# Side-chain preferences of a nanobody against a bacterial cyclophilin-like protein

The surface covered by this nanobody centres on a loop in which a proline sits next to a tryptophan. A glutamate on a neighbouring loop and a stretch of β-strands border this largely nonpolar patch. The target is a bacterial cyclophilin-like domain-containing protein, and the sequence shown may be one domain of it.

Target sequence: MENVRIKLIVNGNEIFVRLDDNQASRDFLEMLPLTLTLEDFNNTEKIATLPNELSTKGLPSGYTPQVGDFSYYAPWGNISVFYKDFRYSNSLYKLGTIESGTEILGNLNNDFEVTIERAN

Starting nanobody: QVQLVESGGGLVQPGGSLRLSCAASGFTFSSSYMNWYRQVPGQGLEWVTSISPSGTTLYADSVKGRFTVSRDNPKSTVSLQMNSLKPEDTGVYYCMAIDTTGGTKFHWGQGTQVTVSS

In silico complex, binder last:
């Protein structure tokens, strides 16, 4: 599963994410399409709870996220979409990287609906 | 309406054990992600462990191998077995639920004190 892209559709804008090739990303891809509510968390990320758990078997548990990271926080069962850097987080797993449109997320002040689809 | 009630805290000597319990009501427990956090005096809130709806467990590095989280869905309870306790484990332990019905909702208990001291 190489060069897999997904898109986040919010208020008619498309944000493209390149998925990493790991088991959690494959599990996420199998859930698509999804319609979720994104909520701001800590002024660093947008989060949405997934309908099902992702397998994190064989992945490094925890890392320091950077702007543009698309991640899974296993303790809460949510995806996290970072529009600012954040400190080290245990049990945070990187799923991919935003290719474009990160600033759109940082400028949304309220909860909003996102549709997530395969892009290719 | 929603309640999370922790119990089982107390004073214990280093190397000792405690078992915490969290009783839940007012939401769908079986689909929730259950977490334990602790508030260490003079520091922020620290994540300790989680258990997913399917029973997948995760632990902070500082407690791995010493703490065991479990859940009983029919009884709507989460338990935390804490072994080989250290003075650094002292704090107020909070049960927290991620309620996934109708969006993401966070529910917190009132906490139970754990003191590890000689």

All structures and outcomes described here are predictions from a structural model and have not been verified by experiment. Numbering is sequential along each chain and follows no antibody scheme. Target residues are identified as such, and all others belong to the nanobody. Each design is made from, and compared with, the best so far, called the reference.

At the start, Tyr33, Trp47, Ser50 and Leu58 surround target Pro75, whose backbone forms a hydrogen bond with Asn35. Tyr33, Met96, Ile98 and Phe106 lie against target Trp76, which is hydrogen-bonded to Tyr37. Ser52 and Ser54 hydrogen-bond to target Glu53, and Thr104 to target Thr49.

## CDR1 and CDR2 around target Pro75

The design S50A/G102K scores above the starting nanobody and becomes the reference. In CDR2, Ala50 rests on target Pro75 as serine does, and Leu58 gains a contact with target Ser91. Position 102 in CDR3 has no stable partner before or after. A methyl group may suit the proline ring better than a hydroxyl does, but this comparison cannot separate the mutations.

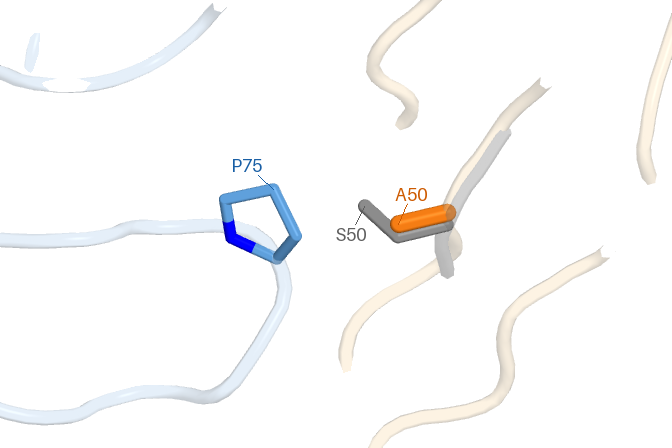
S50A is shown beside target Pro75, with the old side chain gray, the new one orange and the target blue. Each close-up shows one of several predicted models, with close polar atoms joined by dashes; the text follows the consensus of the predictions, so the two can differ.

With T56R/Y59T in CDR2, the modelled interface deteriorates, and the mutations are dropped. Thr56 only grazes target Glu53, whereas Arg56 forms a salt bridge with it and a hydrogen bond to the backbone of target Leu54. Position 59 loses a marginal contact with target Asn90. These apparent net gains do not explain the decline.

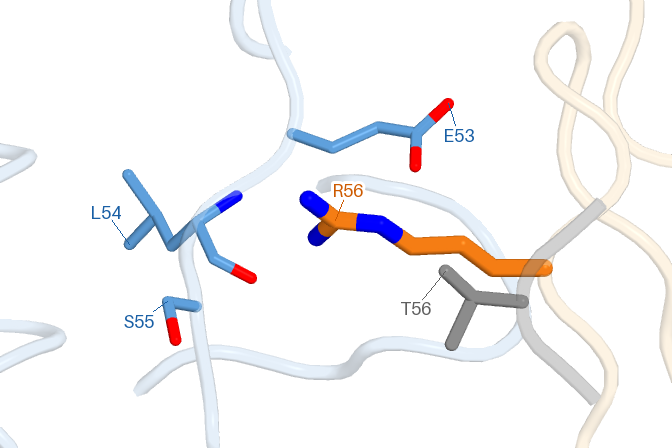
T56R is shown with target Glu53, Leu54 and Ser55.

The CDR1 mutation N35G scores far below the reference and is discarded. Glycine lacks the amide that bonds to the backbone of target Pro75, and the model no longer places the nanobody reliably. Losing this bond, perhaps along with opening a cavity, is a plausible cause.

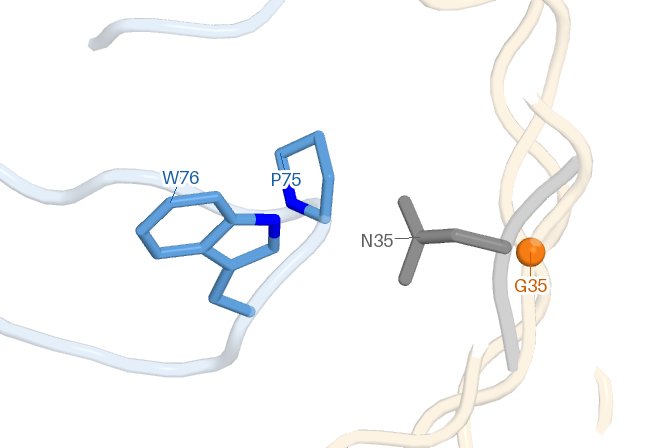
N35G is overlaid on the reference pose, with target Pro75 and Trp76.

## CDR3, target Trp76 and the adjacent strands

For A50V/F106M, the predicted effect is neutral, so the reference stands. Val50 still touches target Pro75, and Met106 takes over from the phenyl ring against target Trp76. Leu58, however, loses its contacts with target Ala74, Pro75 and Ser91. The nonpolar replacements seem tolerable together despite that loss.

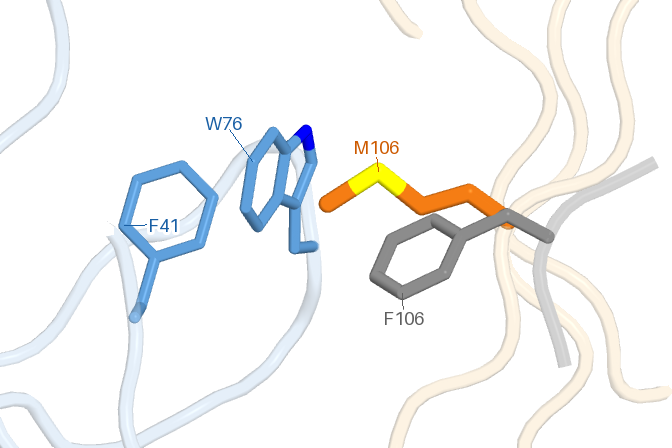
F106M is shown with target Phe41 and Trp76.

T104V scores about level with the reference and is not carried forward. The hydrogen bond to target Thr49 gives way to nonpolar contact with target Ile47 and Thr49, while the Val104 backbone bonds to target Glu39. The gains and the loss may roughly cancel.

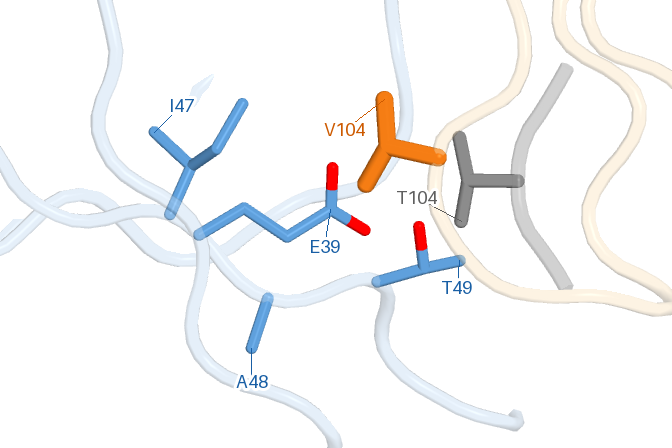
T104V appears with target Glu39, Ile47, Ala48 and Thr49.

F106D makes the nanobody much less likely to bind, by the model, and is dropped. Phe106 lies against target Trp76, whereas the aspartate design has no dependable binding geometry. A short, charged side chain probably covers the indole poorly and is costly to remove from water.

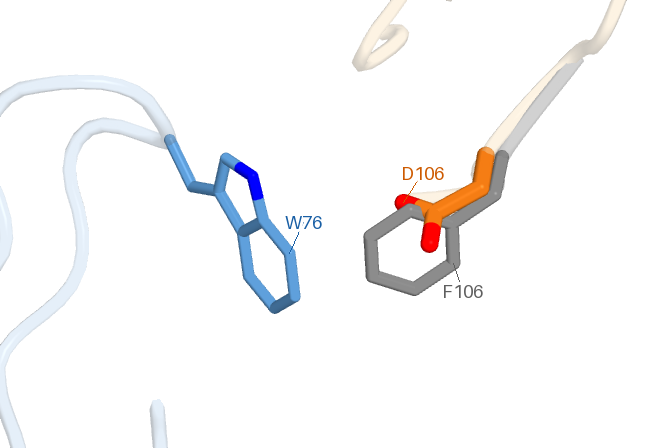
F106D is superimposed on the reference pose beside target Trp76.

## Position 33 and its neighbours near target Glu53

The combination Y33H/S54H/Y59I/T104Y has a strongly negative predicted effect and is set aside. In CDR1, His33 keeps the tyrosine's contacts with target Trp76 and Gly77 but loses those with target Glu53 and Pro75. His54 only brushes target Asn52 and Glu53, without the serine's hydrogen bonds. Position 59 loses its faint contact, and Leu58 leaves target Ser91. Tyr104 makes extensive contact, including hydrogen bonds to target Glu39 and Asn78, but the losses elsewhere may outweigh it.

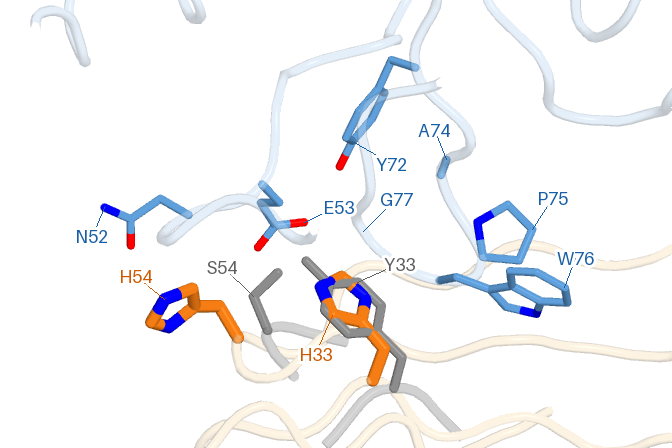
Y33H and S54H are shown with target Asn52, Glu53, Pro75 and Trp76.

Y33I/A50F/S54I/Y59N scores far below the reference, which is retained. The model finds no convincing placement, so new contacts cannot be read. Removal of the ring at 33, crowding of target Pro75 by Phe50 and loss of the Ser54 hydroxyl are all possible causes.

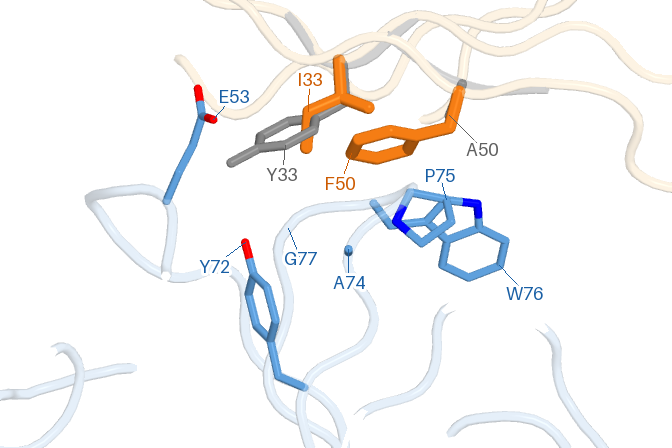
Y33I and A50F are laid onto the reference pose near target Glu53, Pro75 and Trp76.

Under Y33V/S52Q/P53Y/Y59L, the modelled interface deteriorates sharply, and the design is discarded. Its orientation on the target is uncertain. Valine offers the central loop less surface than tyrosine, while larger residues replace Ser52 and Pro53 beside target Glu53. Either change could disturb the fit.

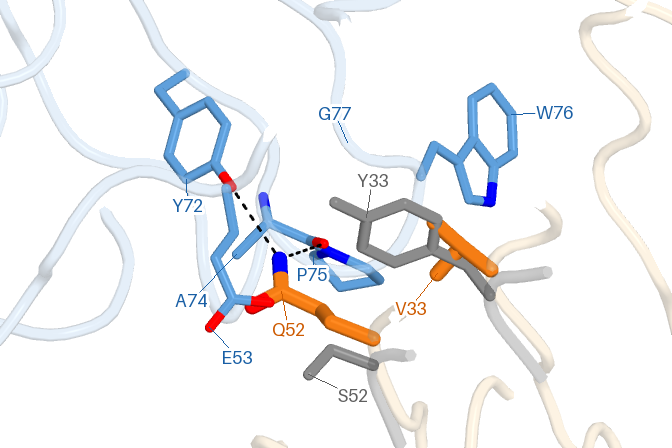
Y33V and S52Q appear with target Glu53, Pro75 and Trp76.

The design Y33R/A50S is far less likely to bind, by the model, and is not kept. Both positions touch target Pro75 in the reference, and no reliable complex emerges after the change. A charge and a hydroxyl presumably suit this nonpolar ring poorly.

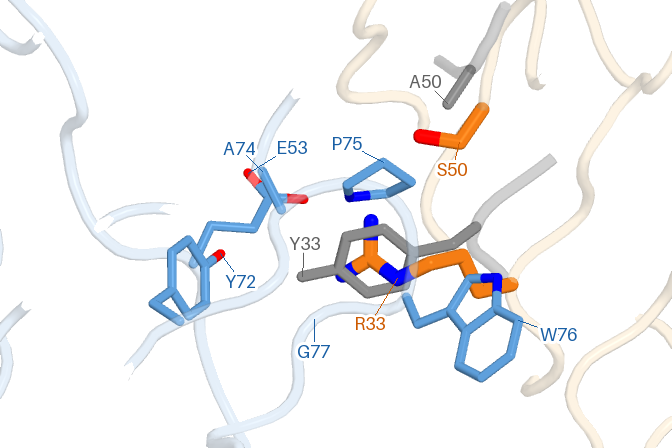
Y33R and A50S are shown near target Glu53, Pro75 and Trp76.

For Y33F/N35D/S52H/L58M, the predicted effect is strongly negative, leaving the reference in place. The nanobody has no well-defined position. Unlike asparagine, charged Asp35 cannot donate a side-chain hydrogen bond to the carbonyl of target Pro75, and His52 replaces a small partner of target Glu53. No single mutation can be blamed.

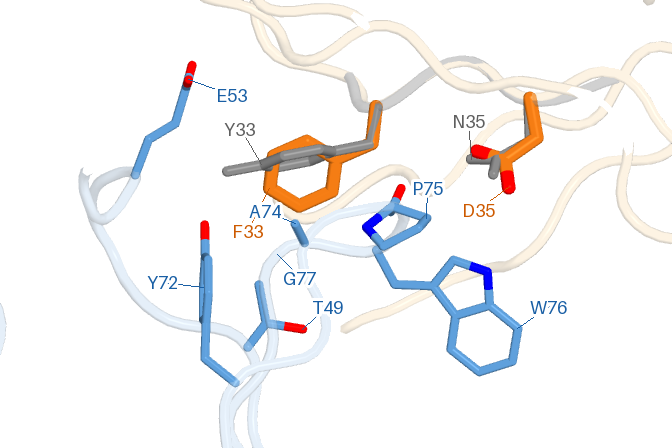
Y33F and N35D are overlaid on the reference pose, with target Thr49, Glu53, Pro75 and Trp76.

## The central loop and its rim

With Y33F/T100K/G103A/F106L, the modelled interface improves, and this design becomes the reference. Phe33 keeps the tyrosine's contacts with target Glu53, Pro75, Trp76 and Gly77, suggesting that the hydroxyl is dispensable. In CDR3, position 100 moves from target Thr49 to target Pro51, where the lysine touches the residue and bonds to its backbone. Ala103 reaches target Thr37, whereas glycine has no stable partner, and Leu106 maintains contact with target Trp76. The gain belongs to the set as a whole.

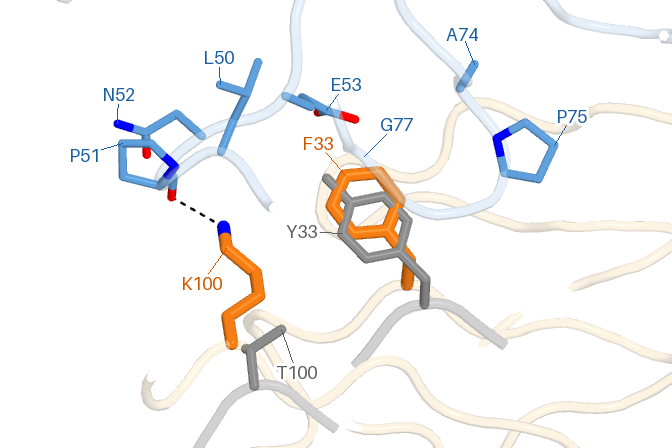
Y33F and T100K are shown with target Pro51, Glu53, Pro75 and Gly77.

The reversion A50S scores below the reference, so alanine stays. Serine still meets target Pro75, but Leu58 loses its contact with target Ser91. This mutation isolates position 50 and supports the inference that a small nonpolar group suits the proline better than a small polar one.

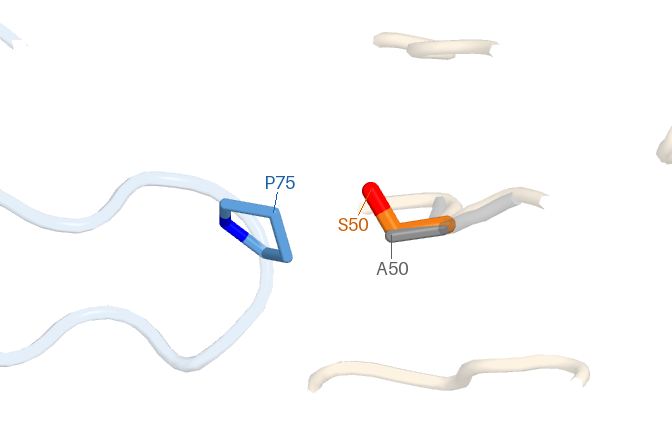
A50S is shown beside target Pro75.

F33I/T104Y leaves the nanobody much less likely to bind, by the model, and is discarded. In the reference, Phe33 spans the central loop, while Thr104 touches target Ile47 and bonds to target Glu39 and Thr49. The mutated nanobody cannot be placed with confidence. Branched isoleucine may be a poor substitute for a flat ring, although the bulk of Tyr104 could also contribute.

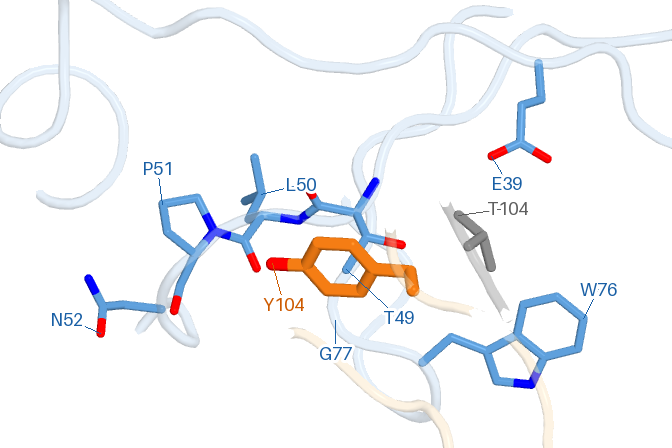
T104Y is overlaid on the reference pose, with target Glu39, Thr49, Pro51 and Trp76.

S52T/L58Q/K100Y/A103T has a negative predicted effect and is dropped. Thr52 preserves the hydrogen bond to target Glu53. Gln58 bonds to target Ser91 and Tyr93 but gives up the leucine's contact with target Pro75. Tyr100 lies along target Thr49, Leu50 and Pro51 without the lysine's hydrogen bond, and Thr103 only skims target Thr37 and Glu39. The new polar contacts may not repay the lost cover on the proline.

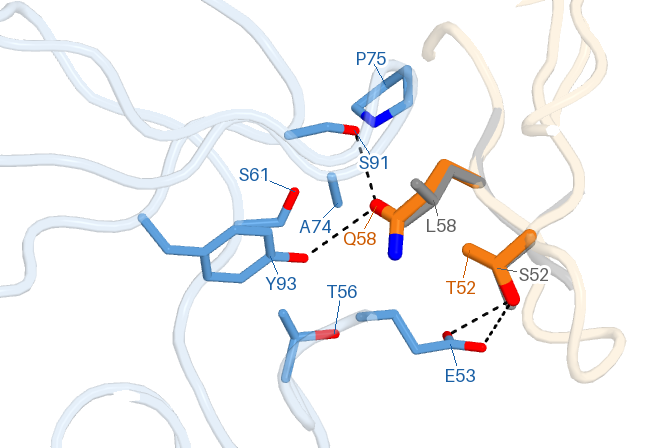
L58Q and S52T are shown with target Glu53, Ala74, Pro75, Ser91 and Tyr93.

After F33R/N35L/S52L/L58F, the modelled interface deteriorates severely, and the reference stands. The complex is too uncertain for contacts to be assigned. Leucines at 35 and 52 cannot make the side-chain hydrogen bonds to target Pro75 and Glu53, and Arg33 puts a charge where a ring covers the central loop. These changes may compound one another.

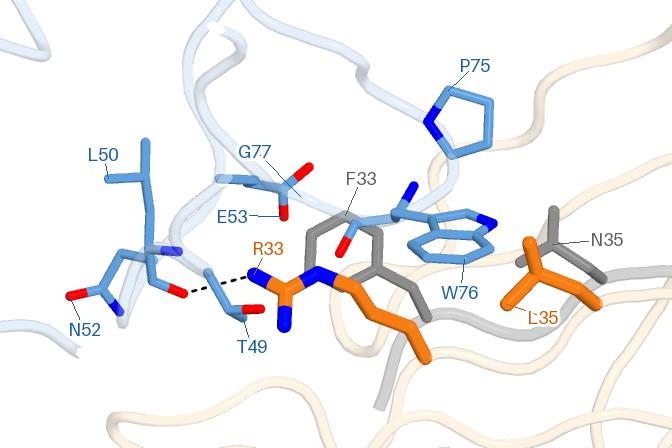
F33R and N35L appear with target Glu53, Pro75, Trp76 and Gly77.

The design F33L/A50L/S52N/P53G scores far below the reference and is set aside. Again the model settles on no clear arrangement. Leu33 lacks an aromatic face, Leu50 may crowd target Pro75, and the changes at 52 and 53 could reshape the turn facing target Glu53. Their separate effects are unknown.

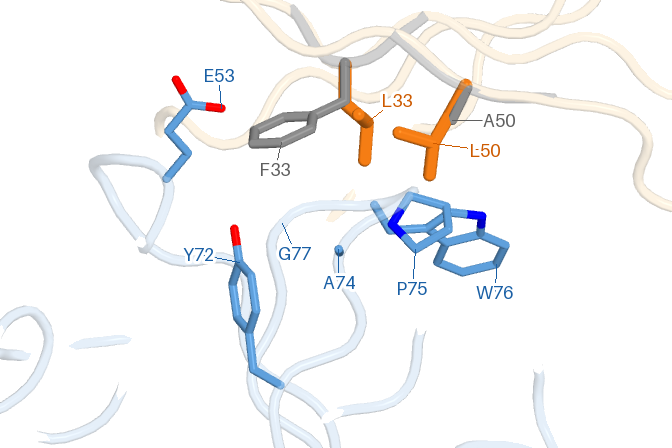
F33L and A50L are laid onto the reference pose near target Glu53, Pro75 and Trp76.

For S31K in CDR1, the predicted effect is essentially neutral, and the mutation is not kept. Neither serine nor lysine makes a lasting contact with the target, which is consistent with a position outside the interface.

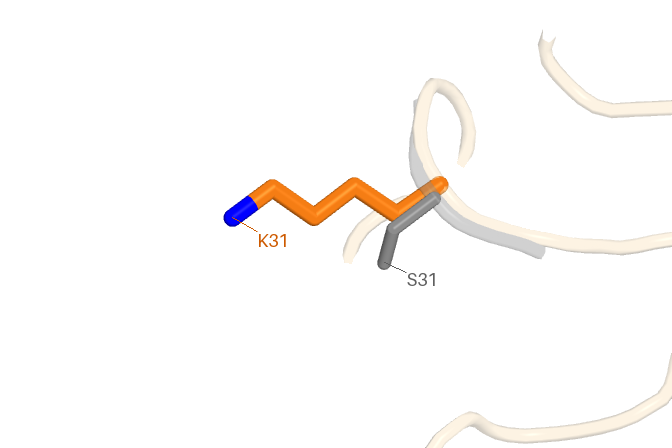
S31K is shown with no target residue near enough to be drawn.

The CDR3 mutation I98P has a positive predicted effect and gives the new reference. Proline lies against target Trp76 as isoleucine does, but contacts change further along the loop. Lys102 forms salt bridges with target Glu39 and Asp111, and the Ala103 backbone bonds to target Glu39. In exchange, Lys100 leaves target Pro51 and Ala103 leaves target Thr37. The restricted backbone of proline may favor a loop shape that brings Lys102 to the acidic pair.

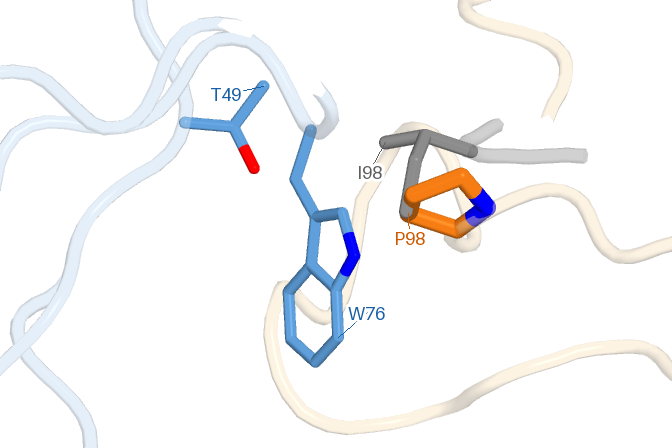
I98P is shown with target Thr49 and Trp76.

## The interface as a whole

The best design overall carries Y33F/S50A/I98P/T100K/G102K/G103A/F106L. It scores far above the starting nanobody, and its interface is predicted with confidence.

Final nanobody: QVQLVESGGGLVQPGGSLRLSCAASGFTFSSSFMNWYRQVPGQGLEWVTAISPSGTTLYADSVKGRFTVSRDNPKSTVSLQMNSLKPEDTGVYYCMAPDKTKATKLHWGQGTQVTVSS

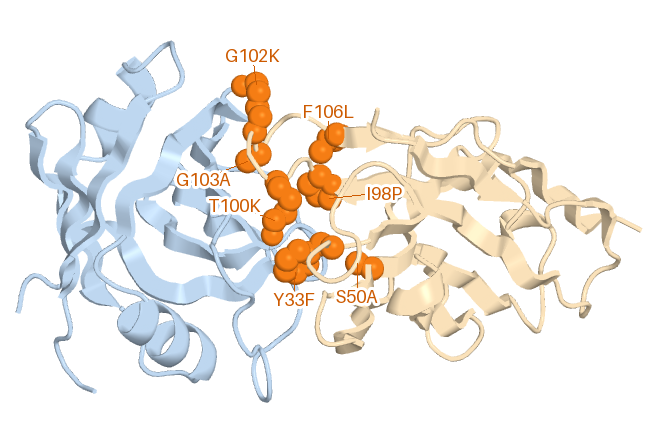
The final complex shows the target in pale blue and the nanobody in pale orange, with side chains that differ from the start as orange spheres.

The predictions favor a close, mostly nonpolar enclosure of target Pro75 and Trp76. This means phenylalanine or tyrosine at 33, a small nonpolar residue such as alanine at 50, and a hydrophobic side chain at 106, which need not be aromatic. Asn35 supplies a hydrogen bond to the backbone of this loop, and Leu58 covers its edge. Tyr37, Trp47 and Met96 complete the enclosure, but no design tests alternatives to them.

At the rim, the model favors small hydroxyl-bearing residues at 52 and 54 facing target Glu53, although that evidence comes only from combined mutations. It also favors proline at 98, with Lys102 reaching target Glu39 and Asp111 and the backbone at 103 and 104 bonding to target Glu39.

The clearest changes to avoid are glycine at 35, aspartate at 106 and, less severely, serine at 50. Every design with a residue other than phenylalanine or tyrosine at 33 also scores far lower, though each carries other mutations. Extra polar contacts at the rim do not guarantee a better prediction, and the designs that improve all keep the central contacts intact.